Variants of a minibinder against a VRR-NUC domain-containing protein

The target was a VRR-NUC domain-containing protein, represented by this sequence: MQIENDIEKYLVRQIKRIGALCYKFTSPGTRGVPDRIILYQGNVFFVELKRPGGKPRKDQLKIIEKFKEQLIPVFVIDSKQGVDMLIYAMQSGIARVMPDMSHKKE

The starting minibinder had this sequence: MTEAEARREGRRLAAEMSRDFRRFRREGRLTPEVRRGFLMFVRLLAIFYGEEAGEALLAVIEAS

Here is the predicted structure of the unmutated complex.
């Protein structure tokens, strides 16, 4: 989807601009693993990219909960504003306590 | 993805991470916090791609 690709390209550019590392992550045999893993100043995060308004599927929520149990944040991002908020959180040092800031079920 | 494909992908990813680790070391950006992050990558590689991938990255981290 082109809009999701635009958000992904924006994410990668912003991560690179702040000197963080970002890798495409595809877990063999495990469904629902988030799309990207990021390292910034010793903090490791996963990012799941969605179309605007998109929500994690049931298998993705299961994996996100497992990562939360390991104290690894997973951000669900569906907009460029969500990327901006992630960058802010990472640079402010609060990204570990505010997963899923960009997309919440209302 | 088959087990063989997973091992190949794990080796590729471990190599990518190893190159970044070496670059951070050369550039003086390898703080204890960043090193802990790469050690977490070792764990994640082992869990999701297999022990060989994790061991490959760990070997780079432990080399002086």
């Amino acid at each position: 989807m082109q809009i999701e690709n635009d958000i992904e390209k924006y994410l990668v550019r912003q991560i690179k601009r702040i000197g963080a590392l970002c890798y495409k992550f595809t877990s063999p045999g495990t469904r629902g693993v988030p799309d990207r893993i990021i390292l910034y100043q010793g903090n490791v995060f996963f990012v799941e990219l969605k179309r605007p308004g998109g929500k994690p599927r049931k298998d993705q929520l299961k994996i996100i909960e497992k990562f939360k149990e390991q104290l690894i944040p997973v951000f669900v991002i569906d907009s460029k504003q969500g990327v901006d908020m992630l960058i802010y959180a990472m640079q402010s040092g609060i990204a570990r306590v505010m997963p899923d800031m960009s997309h919440k079920k209302e | 993805m088959t087990e063989a494909e997973a091992r190949r992908e794990g080796r590729r990813l471990a190599a990518e991470m190893s190159r970044d680790f070496r670059r951070f070391r050369r550039e003086g950006r390898l703080t204890p916090e960043v090193r802990r992050g790469f050690l977490m990558f070792v764990r994640l590689l082992a869990i999701f791609y297999g022990e060989e991938a994790g061991e490959a990255l760990l070997a780079v981290i432990e080399a002086s």

All structures and effects on binding described here came from computation, not from experiment.

The first step introduced Phe48Thr into helix 2 of the binder, where the phenylalanine lay against target Phe25, Ser27 and Phe67. Predicted binding was weaker, and the starting design remained the current lead. Threonine reached only target Phe25, probably because it was too short to span the surface the ring had covered.

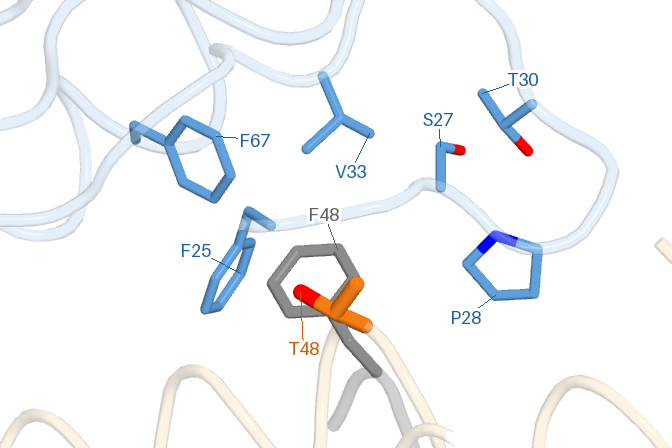
Phe48Thr near target Phe25, Ser27 and Phe67, with the old side chain gray, the new one orange and target residues blue. Only one of the repeated predictions is pictured each time, with dashes for its possible hydrogen bonds; the description keeps to bonds found in a majority of the models.

Phe41Ser, also in helix 2, replaced a ring that rested on target Tyr23, Ile37, Leu39 and Val44. The calculation strongly disfavored it and gave no reliable bound arrangement. A small, polar serine would presumably leave this hydrophobic patch on the target's strands uncovered.

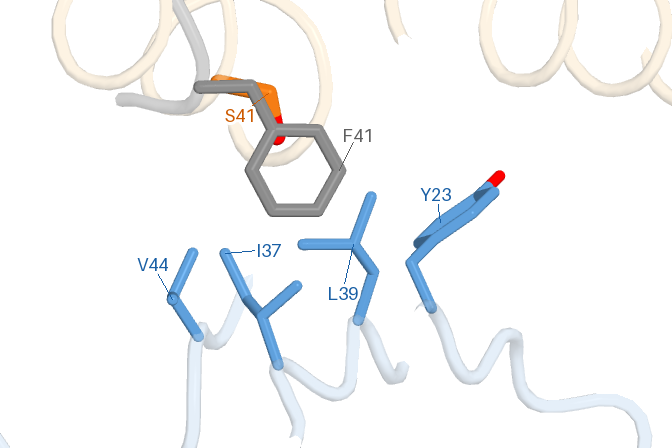
Phe41Ser with target Tyr23, Ile37, Leu39 and Val44.

Met40Ile altered the neighboring binder residue, which contacted target Val44. Predicted affinity was essentially unchanged, and the mutation was not kept. Isoleucine met the same valine, suggesting that this contact did not require methionine's length.

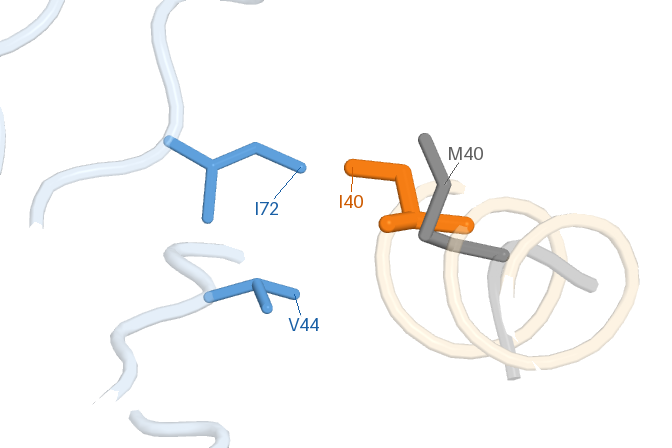
Met40Ile beside target Val44 and Ile72.

The next step paired Glu16Asp in helix 1 with Phe41Asn. The glutamate had touched target Tyr23, part of the patch beneath the phenylalanine. Predicted binding was much weaker, and the variant could not be placed with confidence. Losing the ring was a plausible cause, given the serine result, but the two mutations were not separated.

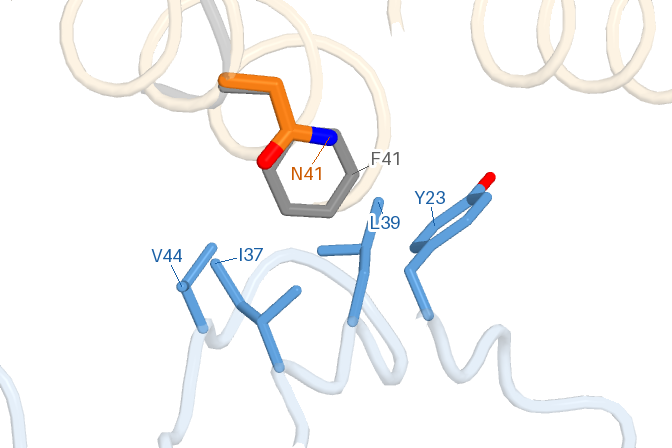
Phe41Asn laid onto the earlier pose, with target Tyr23, Ile37, Leu39 and Val44.

Tyr49Val removed a helix 2 tyrosine that lay along target Phe25, Thr26 and Pro28 and hydrogen-bonded to the Thr26 backbone. It was expected to reduce affinity and was dropped. No dependable pose emerged, but valine lacks both the ring and the hydroxyl that probably suited this target loop.

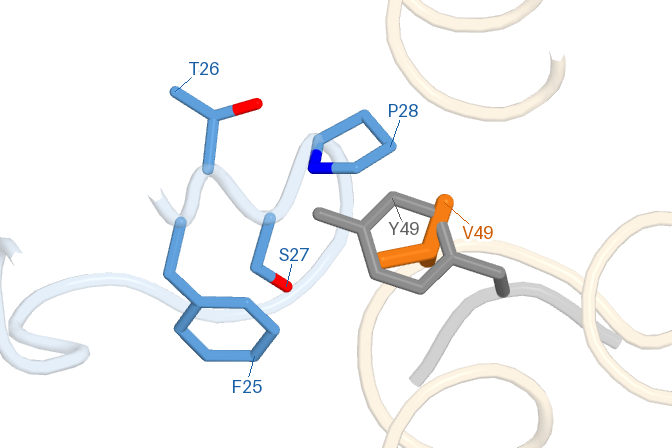
Tyr49Val beside the target loop from Phe25 to Pro28.

Ala6Arg lengthened a helix 1 side chain that sat against target Pro28. Predicted binding was stronger, and this variant became the current lead. The arginine only grazed target Ser27, Pro28 and Gly29, but binder Glu9 now met target Thr26, and binder Phe48 formed a backbone-to-backbone hydrogen bond with target Gly29. The benefit may have come from a better overall fit along the loop.

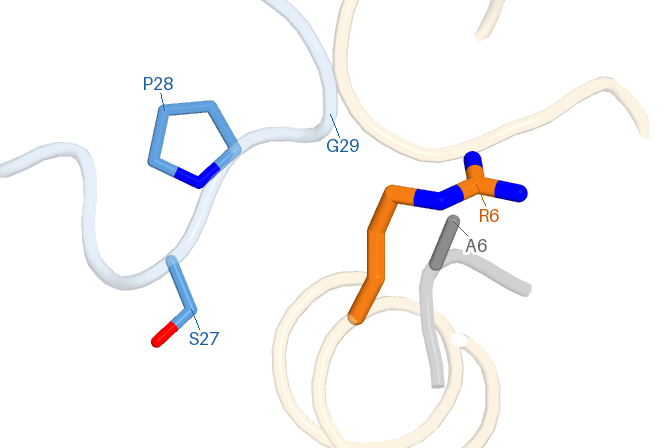
Ala6Arg with target Ser27, Pro28 and Gly29.

Ile47Glu and Phe48Gln were then made together in helix 2. The isoleucine had no persistent partner, whereas the phenylalanine touched target Phe25, Val33, Phe46 and Phe67 and bonded to the Gly29 backbone. The pair was heavily disfavored by the calculation, which found no convincing complex. A polar amide probably suited these nonpolar neighbors poorly, although this step alone could not assign the loss to either mutation.

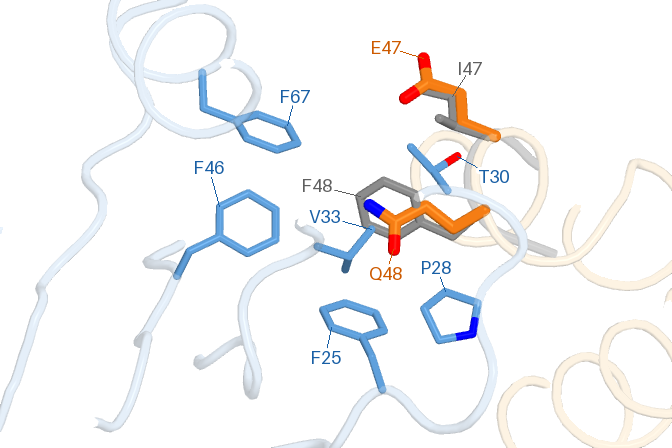
Ile47Glu and Phe48Gln laid onto the earlier pose, near target Phe25, Val33, Phe46 and Phe67.

Phe38Gln changed a helix 2 residue that covered target Leu21 and Leu39. Predicted affinity fell sharply. The binder's placement became uncertain, consistent with the target leucines needing a hydrophobic partner.

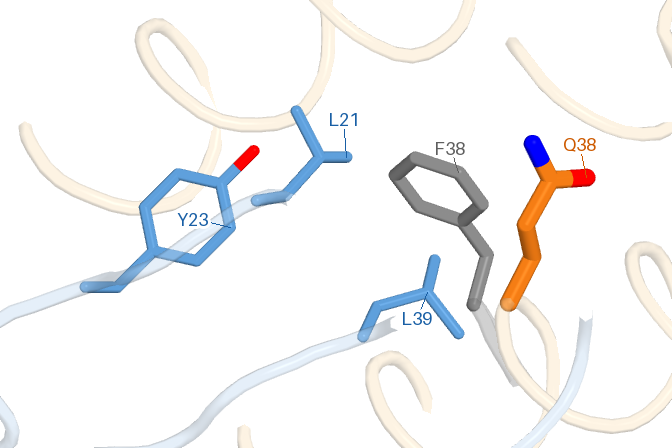
Phe38Gln with target Leu21, Tyr23 and Leu39.

Ile47Glu was next made alone, at the binder position that lacked a stable target contact. The calculation favored it, and it joined Ala6Arg in the current lead. The glutamate brushed target Thr30 and Lys66, while binder Arg43 gained a hydrogen bond to target Gln70. Attraction to the positively charged lysine may have helped. The result also pointed to Phe48Gln as the source of the earlier pair's loss.

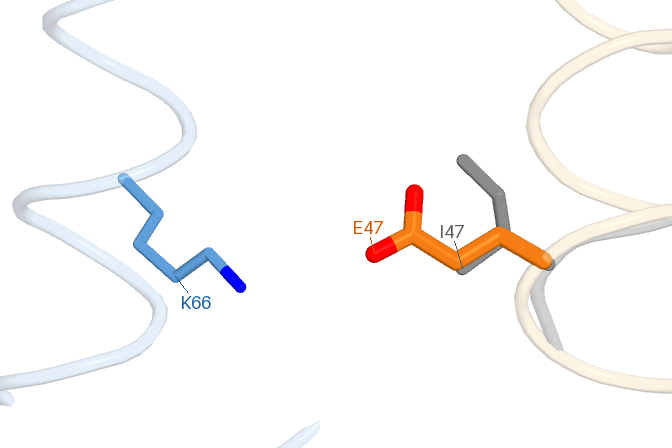
Ile47Glu near target Lys66.

Glu33Ala shortened a helix 2 residue in marginal contact with target Gly42. This was expected to reduce affinity, so glutamate was retained. Alanine lightly touched target Gln41 and Gly42; elsewhere, binder Met1 gained contact with target Pro28 and binder Glu9 lost contact with target Thr26. These small shifts did not clearly explain the result.

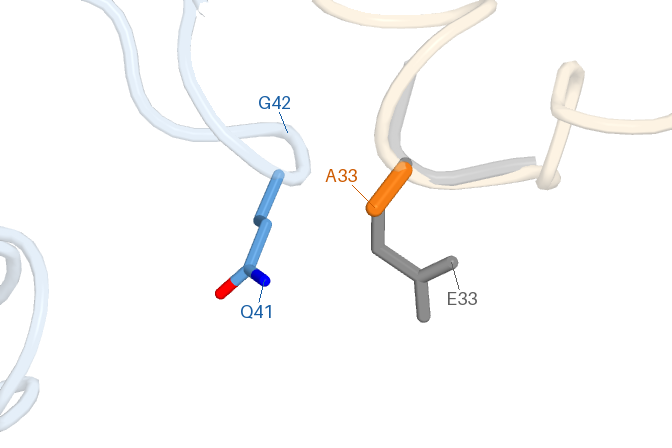
Glu33Ala beside target Gln41 and Gly42.

Asp20Thr was combined with Phe48Arg. The helix 1 aspartate had contacted target Leu21 and Tyr23, hydrogen-bonding to the latter, while the phenylalanine lay among target Phe25, Thr30, Val33 and Phe67. Predicted binding was far weaker, and no trustworthy pose was obtained. Losing the hydrogen bond or placing a charge in a largely nonpolar site could each have contributed.

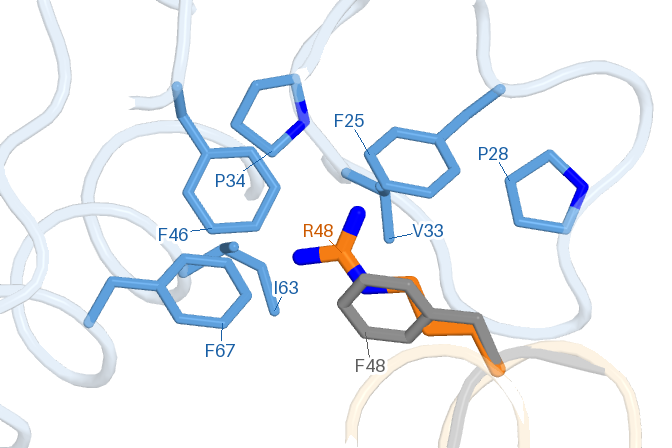
Phe48Arg laid onto the earlier pose, near target Phe25, Val33, Phe46 and Phe67.

Phe48Leu offered an aliphatic side chain to the same target residues, Phe25, Thr30, Val33 and Phe67. The calculation disfavored it by a wide margin. The bound arrangement was left unresolved, suggesting that hydrophobicity alone could not replace the size and flat face of the ring.

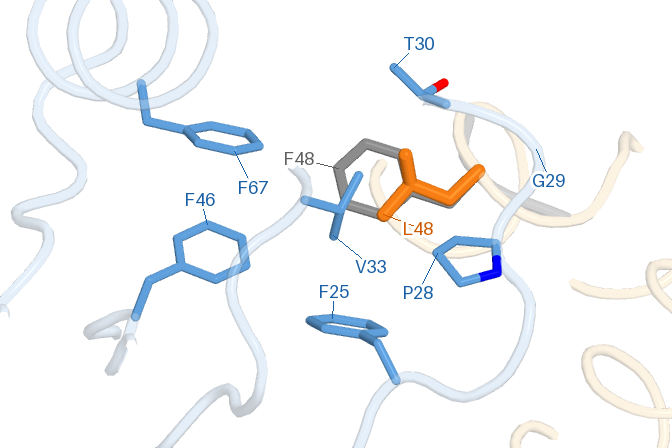
Phe48Leu laid onto the earlier pose, near target Phe25, Thr30, Val33 and Phe67.

Met1Thr and Met40Thr formed the following step. In the current lead, the binder's N-terminal methionine skimmed target Ser27, and its Met40 rested on target Ile72. The pair was expected to enhance affinity, and both mutations were carried forward. Binder Thr1 made no lasting contact, while Thr40 met target Val44. Binder Glu5 and Arg6 settled against target Pro28, with the arginine hydrogen-bonding to its backbone. In exchange, binder Glu9 and Leu13 lost target Thr26 and Phe25, respectively, and binder Phe48 lost its bond to target Gly29. Closer engagement of the proline may have outweighed these losses, but neither mutation could be credited individually.

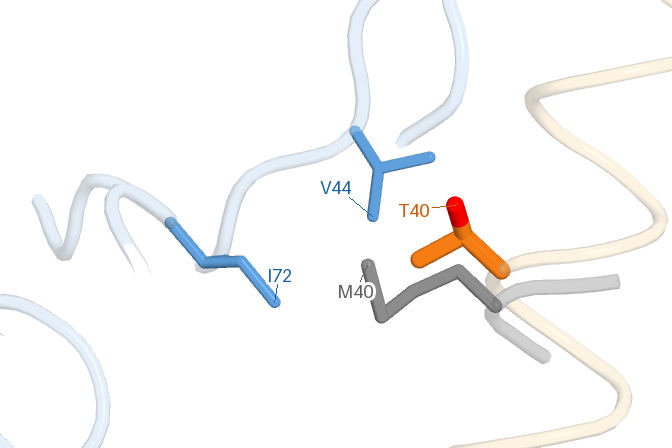
Met40Thr with target Val44 and Ile72.

Phe41Leu substituted the binder ring spanning target Tyr23, Ile37, Leu39 and Val44. Predicted binding was weaker than for the current lead. Leucine held on to target Ile37 and Val44 only. Partial hydrophobic coverage would explain why the penalty was milder than with serine.

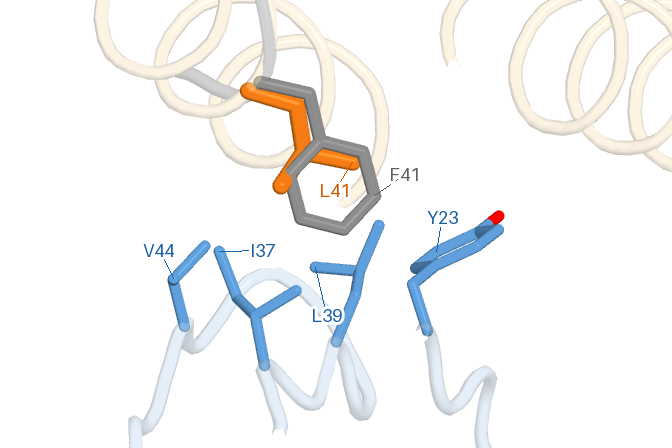
Phe41Leu against target Tyr23, Ile37, Leu39 and Val44.

Phe48Gln was then tested alone. The phenylalanine now contacted target Phe25, Ser27, Thr30, Val33 and Phe67, with a backbone hydrogen bond to Ser27. A large reduction in affinity was predicted. Glutamine found no steady partner, the binder shifted, and its Glu5 and Arg6 lost their hold on target Pro28. The ring therefore appeared to help position the binder as a whole.

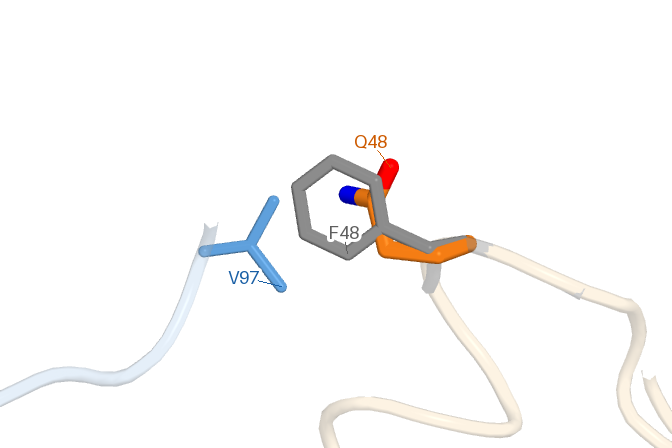
Phe48Gln with the old binder laid onto the new pose, showing target Val97.

Phe48Ile put a branched hydrophobic residue in place of the same ring, between the target loop and target Phe67. Predicted binding was much weaker. Isoleucine kept only target Phe25 and Val33. Binder Glu9 gained a hydrogen bond to target Thr26 and binder Leu13 regained target Phe25, but binder Arg6 and Glu9 both left target Pro28. As with leucine, an aliphatic group seemed unable to fill the site.

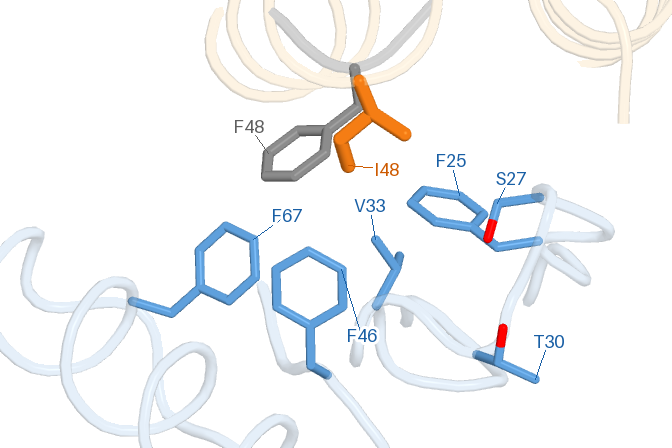
Phe48Ile among target Phe25, Ser27, Thr30, Val33 and Phe67.

Met17Arg and Phe41Arg replaced a helix 1 methionine touching target Tyr23 and the ring covering target Tyr23, Ile37, Leu39 and Val44. The calculation strongly disfavored the combination and produced no reliable complex. Burying positive charges on this patch was probably costly, though the share due to each mutation remained unknown.

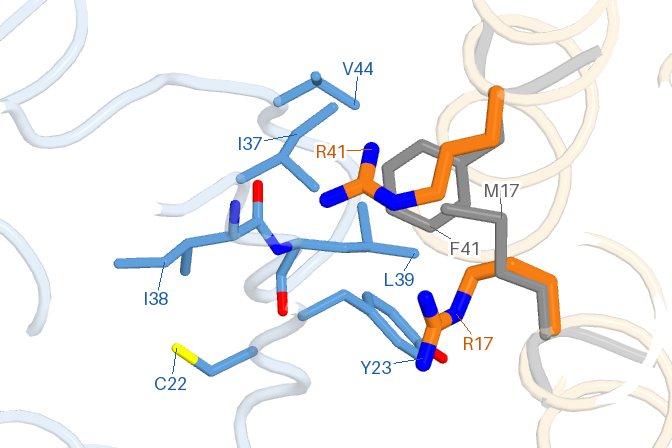
Met17Arg and Phe41Arg laid onto the earlier pose, with target Tyr23, Ile37, Leu39 and Val44.

Glu5Asp and Phe38Ile changed a helix 1 residue lying on target Pro28 and the ring over target Leu21 and Leu39. Predicted affinity stayed about the same, and neither mutation was adopted. Aspartate preserved the proline contact, while isoleucine only grazed target Leu39. Binder Phe21 gained contact with target Leu21, and binder Leu44 lost target Ile72. This cover from Phe21, together with isoleucine's nonpolar character, may explain why isoleucine was tolerated where glutamine was not.

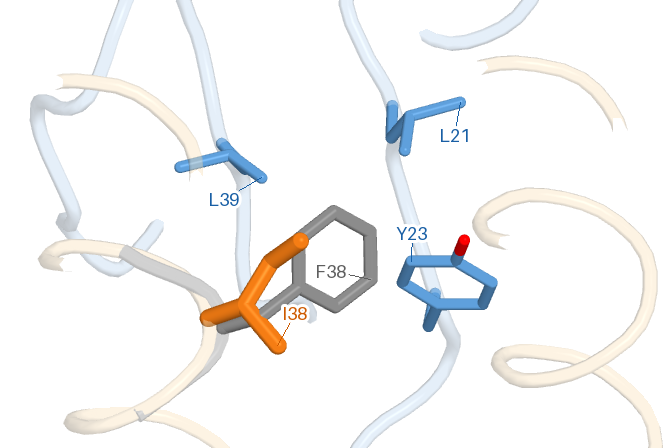
Phe38Ile near target Leu21, Tyr23 and Leu39.

The best design overall carried Met1Thr, Ala6Arg, Met40Thr and Ile47Glu. Its predicted binding was far stronger than that of the starting design, and its interface was modelled with confidence.

Its sequence was: TTEAERRREGRRLAAEMSRDFRRFRREGRLTPEVRRGFLTFVRLLAEFYGEEAGEALLAVIEAS

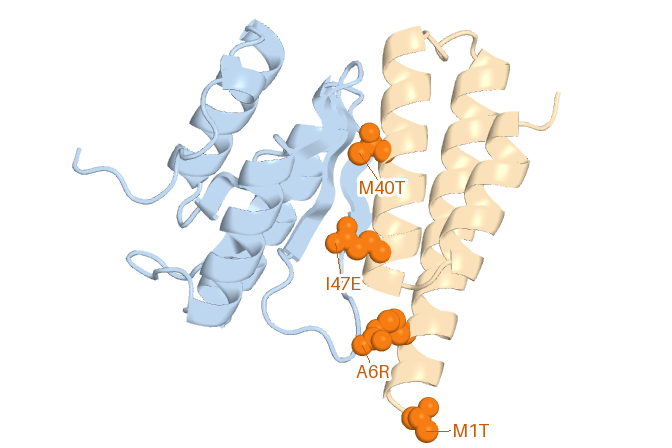
The final complex, with the target pale blue, the binder pale orange and side chains that differ from the start as orange spheres.

Taken together, the predictions favored a binder that presented aromatic side chains from helix 2. Binder Phe41 covered the target strand patch of Tyr23, Ile37, Leu39 and Val44, and binder Phe48 bridged target Phe25, Val33 and Phe67. Every variant that replaced either ring was disfavored, even with another hydrophobic residue. Tyrosine was preferred to valine at binder position 49, beside the target Thr26 backbone, while position 38 appeared to need a nonpolar side chain but not necessarily a ring. Binder Met17 and Asp20 met target Tyr23, although their individual importance was not isolated.

The predicted gains came from around this core: arginine at binder position 6 near target Pro28, glutamate at position 47 near target Lys66, and threonines at positions 1 and 40 as a pair. The calculations also favored keeping binder Glu33, and avoiding smaller, polar or charged substitutes for the binder's rings at positions 41 and 48.